A nanobody against a response regulatory domain-containing protein from Nitrospirota

The starting design was a nanobody that sat against its target, a response regulatory domain-containing protein from Nitrospirota, using all three CDR loops and part of its framework. Every structure and outcome here was predicted, and none was measured.

Target sequence: MSPVTNGKGAVLLIVEDDREMRSLLCDEFCGMGYQLREARDGDEAFLSVLQSVPDAILTDLRMPAGGDDYVSRLRTVAPQCPIVVMTAFGDARLKAQVLKAGANAYFDKPVHIAELKNCVQQLLNHGPGAEGR

Starting nanobody: EVQLQESGGGLVQAGGSLRLSCAASGRTISDYTTGWFRQAPGKEREFVAEIHSRTGYTYYADSVKGRFTISRDNAKNTVYLQMNSLKPEDTAVYYCAAVNLALDGKLYWGQGTQVTVSS

Modelled complex:
Amino acid sequence: MSPVTNGKGAVLLIVEDDREMRSLLCDEFCGMGYQLREARDGDEAFLSVLQSVPDAILTDLRMPAGGDDYVSRLRTVAPQCPIVVMTAFGDARLKAQVLKAGANAYFDKPVHIAELKNCVQQLLNHGPGAEGR
Amino acid sequence: EVQLQESGGGLVQAGGSLRLSCAASGRTISDYTTGWFRQAPGKEREFVAEIHSRTGYTYYADSVKGRFTISRDNAKNTVYLQMNSLKPEDTAVYYCAAVNLALDGKLYWGQGTQVTVSS
Repeated sequence: MSPVTNGKGAVLLIVEDDREMRSLLCDEFCGMGYQLREARDGDEAFLSVLQSVPDAILTDLRMPAGGDDYVSRLRTVAPQCPIVVMTAFGDARLKAQVLKAGANAYFDKPVHIAELKNCVQQLLNHGPGAEGR
Repeated sequence: EVQLQESGGGLVQAGGSLRLSCAASGRTISDYTTGWFRQAPGKEREFVAEIHSRTGYTYYADSVKGRFTISRDNAKNTVYLQMNSLKPEDTAVYYCAAVNLALDGKLYWGQGTQVTVSS
């Protein structure tokens, strides 16, 4: 039994207020076999997680209803869900704060989409639903 | 690919106002999420404000909320930071930055402009 090497039906919640960026991310992860759930801001994301915990969350931070306690609120209602934060502009203080609040990974610069895909895949391989590990 | 040039820094009295400009060339600034950072001597660079590319959503650090306003003038290809009610602790070099992951994914920085607030 191989470990999960791509999405294989896992539910990924993508949280991004910019429609074109959200569409790009959705296309990239859909091509890997993920089932995609979208949210445009922190309130939509929080409500989506409350209704059904996804297998992983890929989220912007600085968006409507994001902010200081957003990651910790997500972690409270999804104790085991991998959370990957990406932000256009970060700093060392923000990175430390986000990881302390419960994020599993943080990307504060533009990175190749391949790095995001690998990160999400690795977290799913070590979380709920991973098999043969 | 996009070049950013800050201007508008200077010396100002506490309680005063100043407007910084970040003029872009080479690319259309509204295709980028643009932001301002600042760095005081001996301190780490800190986030100040950002304006999202197409939505125009603005987000501010708690320390500047209500005093600073980020805005964009697409006709001039320029992003502004209006700084009101300035305090000595706002003294720093202010940097403009831009990024668009859907375009080229690179993070672009300006050279910085000094803001000094005297008491």

Numbering is sequential along each chain and follows no antibody scheme. The binder's Thr33, Phe37, Phe47, Glu50, Ala97, Val99 and Leu107 surrounded target Phe89, and Glu50 also formed a salt bridge with target Arg62. CDR2 met the target's acidic Asp17, Asp18 and Glu20, while CDR3 reached target Met21 and Pro110. Each round altered the current lead, initially this design.

Round 1, Arg54→Gly + Tyr57→Arg, gave a poorer predicted binder. In CDR2, Arg54 had formed salt bridges with target Asp18 and Glu20, while Tyr57 had rested on target Arg62, Met63 and Pro64 and hydrogen-bonded to the Met63 backbone. The variant could not be placed reliably on the target, and neither change could be blamed alone.

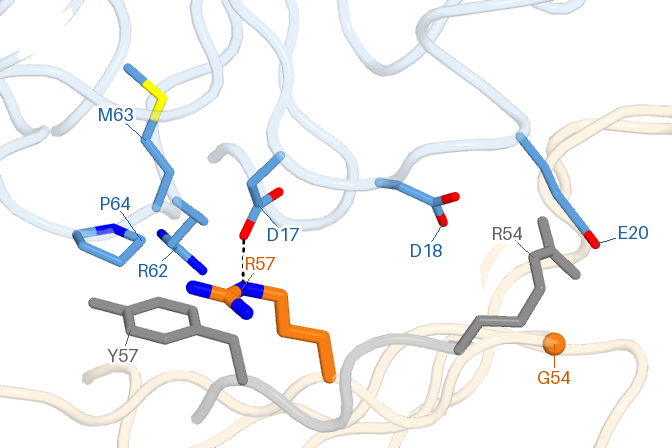
Arg54→Gly + Tyr57→Arg near target Asp18, Glu20, Arg62 and Pro64, with old side chains gray, new ones orange and target residues blue. The close-ups each come from a single predicted structure, whose polar contacts are dashed; the description keeps to bonds found in a majority of the models.

In round 2, Gly35→Tyr in CDR1 brought a predicted loss. The glycine had only grazed target Phe89, and the variant had no dependable binding geometry. A large ring may not have fitted among the binder residues already surrounding Phe89.

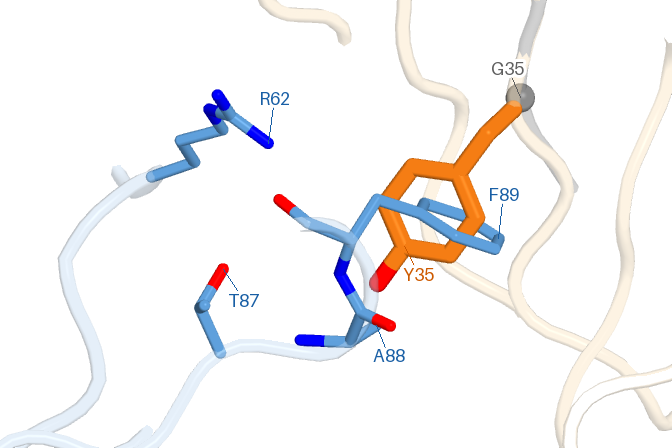
Gly35→Tyr, overlaid on the earlier pose, beside target Arg62, Ala88 and Phe89.

Round 3 combined Gly35→Ala + Tyr59→Ala, and the modelled interface deteriorated. The pair added a methyl group near target Phe89 and removed a CDR2 ring that had lain against target Arg62 and Gly67. No trustworthy complex emerged, and either change could have been responsible.

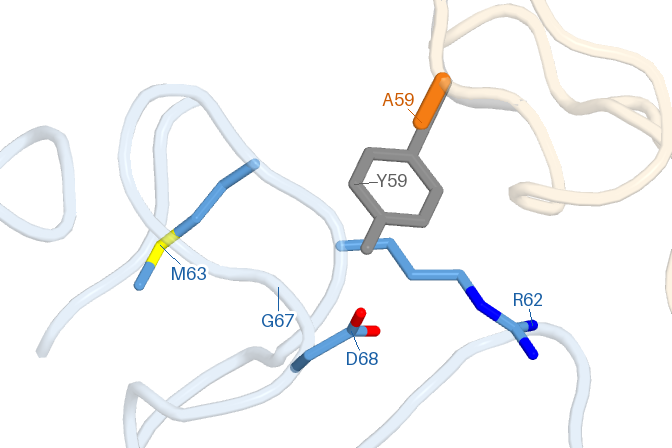
Tyr59→Ala, overlaid on the earlier pose, near target Arg62 and Gly67.

Gly35→Arg, in round 4, was expected to reduce affinity. A long, charged side chain replaced the glycine at the edge of target Phe89, and the binder's placement became uncertain. As with tyrosine, lack of room was a plausible cause.

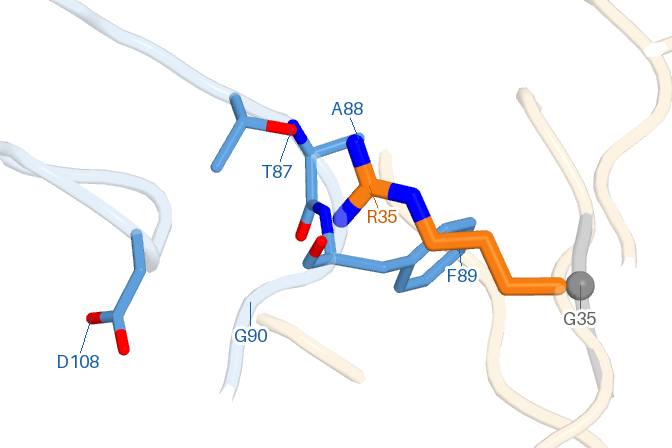
Gly35→Arg, overlaid on the earlier pose, near target Ala88, Phe89 and Asp108.

Round 5 tried Tyr57→Ile and produced a poorer predicted binder. Isoleucine could offer neither the tyrosine's hydrogen bond to the target Met63 backbone nor its flat face against target Arg62 and Pro64. Hydrophobicity alone seemed insufficient, although the model was too uncertain to show new contacts.

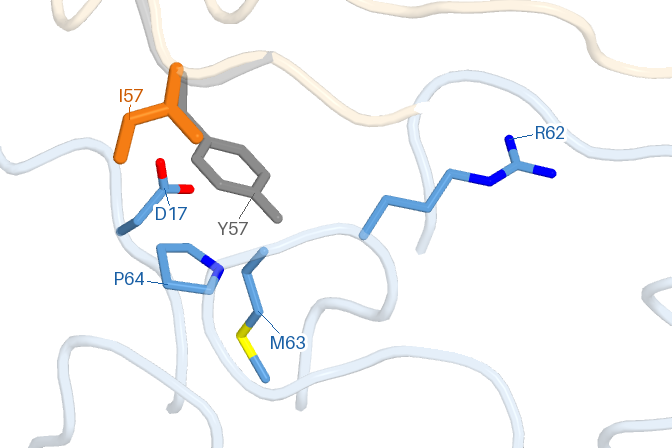
Tyr57→Ile, overlaid on the earlier pose, beside target Arg62, Met63 and Pro64.

With Leu101→Phe in round 6, predicted binding was about the same. This CDR3 leucine had touched target Met21 and Pro110, and the ring additionally reached Ala88 and Lys109. The wider contact brought no evident benefit, and the change was not kept.

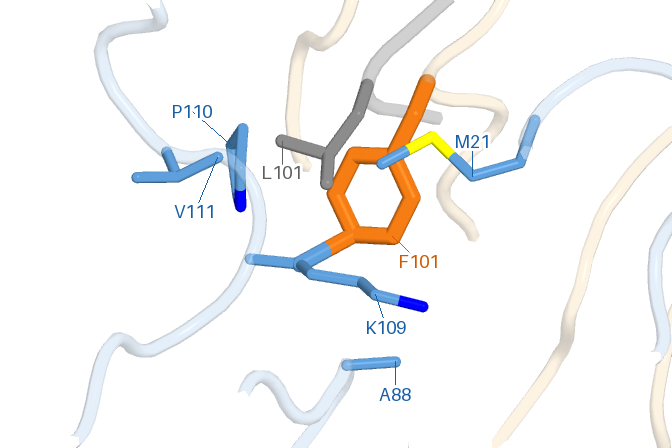
Leu101→Phe among target Met21, Ala88, Lys109 and Pro110.

Round 7, Ala102→Arg in CDR3, left expected affinity essentially unchanged. Alanine had brushed target Met21 and Leu24, whereas arginine lay against Glu20 and Met21 and formed salt bridges with Asp18 and Glu20. Binder His52 meanwhile lost its packing against target Asp17. The cost of desolvating and ordering the arginine may have offset its new pairings, and it was not retained.

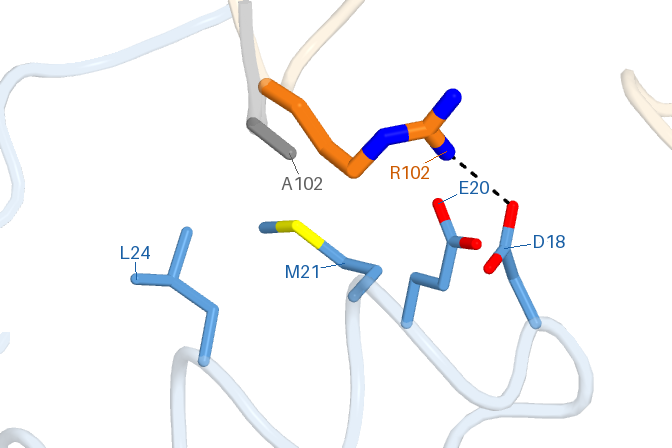
Ala102→Arg near target Asp18, Glu20, Met21 and Leu24.

Round 8 paired Gly35→Asn + Arg54→Gly, for a predicted loss. The changes added bulk near target Phe89 and removed the side chain that had paired with target Asp18 and Glu20. The complex could not be modelled with confidence, and the two effects could not be separated.

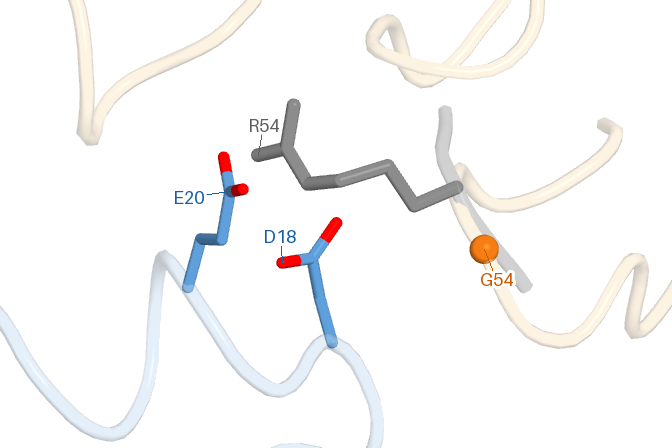
Arg54→Gly beside target Asp18 and Glu20.

In round 9, Arg54→Tyr made little difference to predicted binding. Tyrosine gave up the salt bridges to target Asp18 and Glu20 but still leaned on Glu20 and hydrogen-bonded to it. A positive charge therefore appeared dispensable here. The starting design remained the current lead.

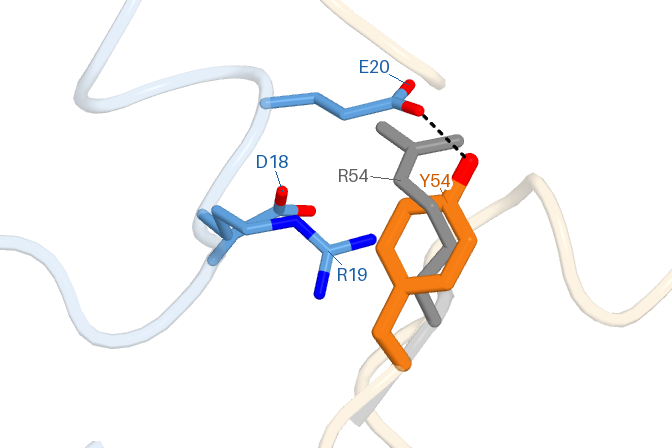
Arg54→Tyr beside target Asp18, Arg19 and Glu20.

Round 10 introduced Val99→Asp + Lys106→Asn in CDR3 and yielded a large predicted gain. Asp99 kept valine's contacts with target Ala88 and Phe89 and added a salt bridge to target Lys109, while binder position 106 only skimmed target Pro110 before and after. Nearby, the backbone of binder Ala102 gained a hydrogen bond to Lys109, and binder Leu103 gained contacts with target Leu25 and Met86.

In exchange, binder Thr33 and Ala97 lost their packing against target Ala88 and Phe89, respectively, and binder Thr55 lost its hydrogen bond to target Asp17. Engagement of Lys109 was the likeliest explanation for the gain, but neither change was tested alone. Both entered the current lead.

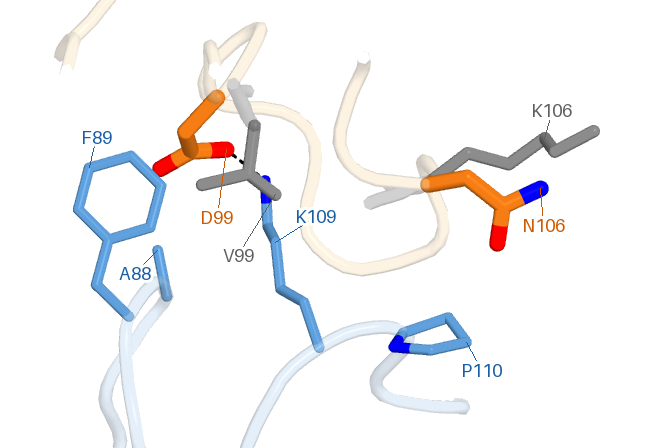
Val99→Asp + Lys106→Asn near target Ala88, Phe89, Lys109 and Pro110.

The next round, Leu103→Pro, made the modelled interface deteriorate. Leucine had spanned a hydrophobic target patch of Met21, Leu24, Leu25, Met86 and Ile113, of which proline reached only Leu24 and Ile113. Binder Ala97 regained contact with target Phe89, but the poorer coverage, and perhaps proline's backbone constraint, apparently mattered more.

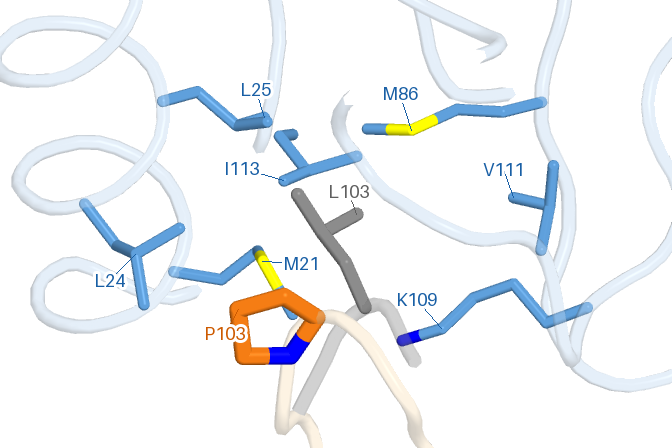
Leu103→Pro among target Met21, Leu24, Leu25, Met86 and Ile113.

His52→Lys in CDR2 gave a better predicted binder in round 12. Histidine had hydrogen-bonded to target Asp17 and the Arg62 backbone. Lysine kept the backbone bond, packed against Arg62 and formed salt bridges with target Asp17 and Asp60, suggesting that its reach and charge suited this acidic site. Binder Tyr59 gained packing and a backbone hydrogen bond at target Met63, and binder Ala97 returned to target Phe89, while binder Leu103 and Leu107 lost contact with target Met86 and Ala88, respectively. The change was carried forward.

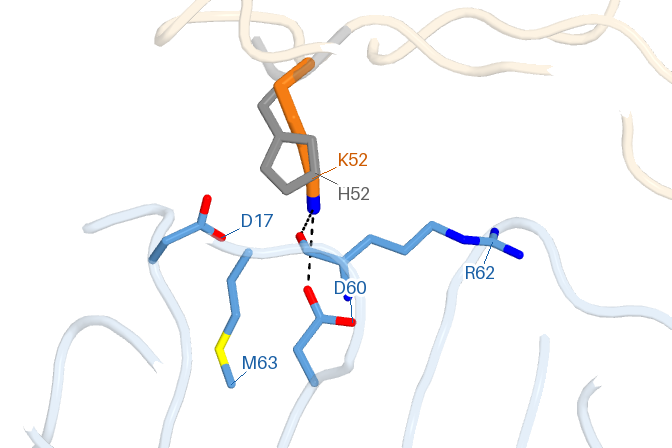
His52→Lys near target Asp17, Asp60 and Arg62.

Round 13, Asp99→Glu + Leu101→Phe, caused a large predicted loss. Glu99 still touched target Ala88 and Phe89 but lacked the salt bridge to Lys109. Phe101 settled against target Lys109 and Pro110, whereas leucine had made only glancing contacts. Binder Ala102 also lost its hydrogen bond to Lys109, and binder Leu103 its contact with target Met21. The neutral result of round 6 pointed toward the longer acid as the cause, though the ring may have behaved differently in this altered loop.

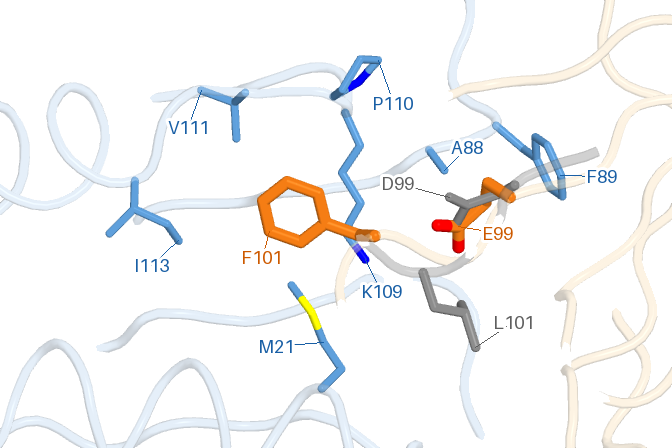
Asp99→Glu + Leu101→Phe near target Met21, Phe89, Lys109 and Pro110.

In round 14, Asp104→Asn in CDR3 was expected to enhance affinity. Aspartate had scarcely reached target Val111, while asparagine lay against target Ile113 and hydrogen-bonded to its backbone. A neutral amide can both donate and accept hydrogen bonds, and was probably easier to bury here than a carboxylate. This variant became the current lead.

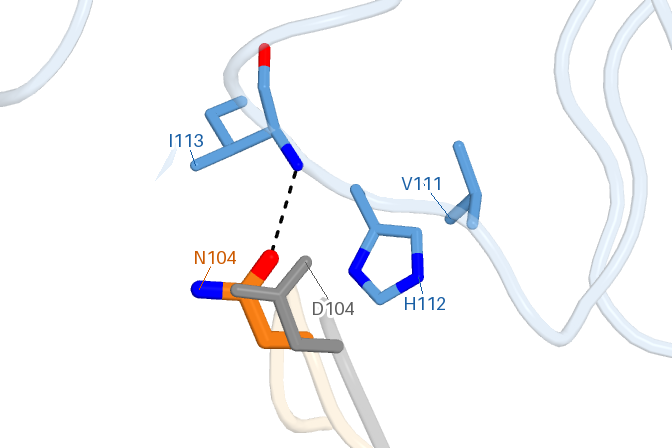
Asp104→Asn beside target Val111, His112 and Ile113.

Round 15 tested Leu103→Ile, and the modelled interface deteriorated. Isoleucine retained contacts with target Met21, Leu24, Leu25 and Ile113 but lost Glu28, and binder Ala97 slipped away from target Phe89. Branching closer to the backbone may have fitted the patch less well, so leucine stayed.

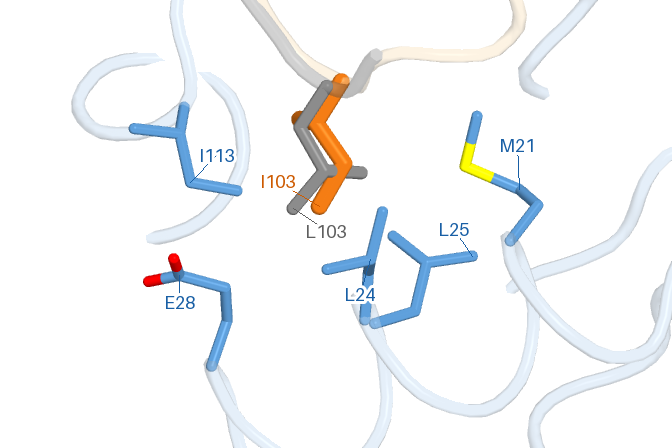
Leu103→Ile among target Met21, Leu24, Leu25, Glu28 and Ile113.

The best design overall carried His52→Lys + Val99→Asp + Asp104→Asn + Lys106→Asn. It was a far better predicted binder than the start, with a confidently modelled interface.

Final nanobody: EVQLQESGGGLVQAGGSLRLSCAASGRTISDYTTGWFRQAPGKEREFVAEIKSRTGYTYYADSVKGRFTISRDNAKNTVYLQMNSLKPEDTAVYYCAADNLALNGNLYWGQGTQVTVSS

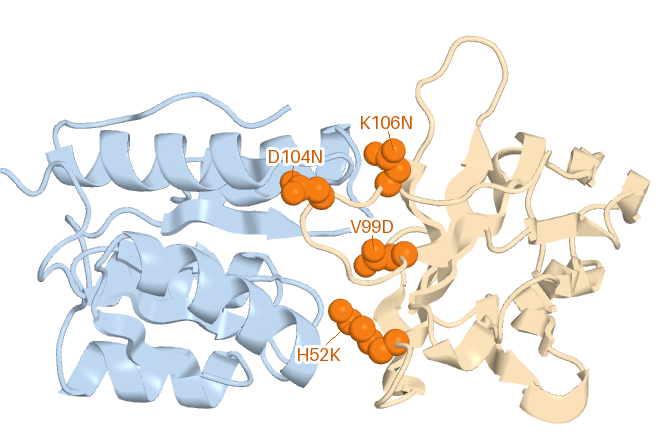
The final complex, with the target pale blue, the binder pale orange and side chains that differ from the start as orange spheres.

The predictions favored a binder that enclosed target Phe89 with nonpolar residues, including Phe37, Phe47, Ala97 and Leu107, and held target Arg62 with Glu50 and Tyr59. Around that core, they favored lysine at binder position 52 for target Asp17 and Asp60, leucine at 103 for the hydrophobic patch, and asparagine at 104 for the target Ile113 backbone. They also favored a short acid at 99 facing target Lys109, although Asp99 was only ever tested alongside Asn106.

The predictions argued against enlarging binder Gly35, replacing Tyr57, or exchanging Leu103 for proline or isoleucine. Glycine at 54, alanine at 59 and glutamate at 99 looked unfavorable too, but only in paired changes. Extra contacts from Phe101 or Arg102 brought no predicted gain by themselves.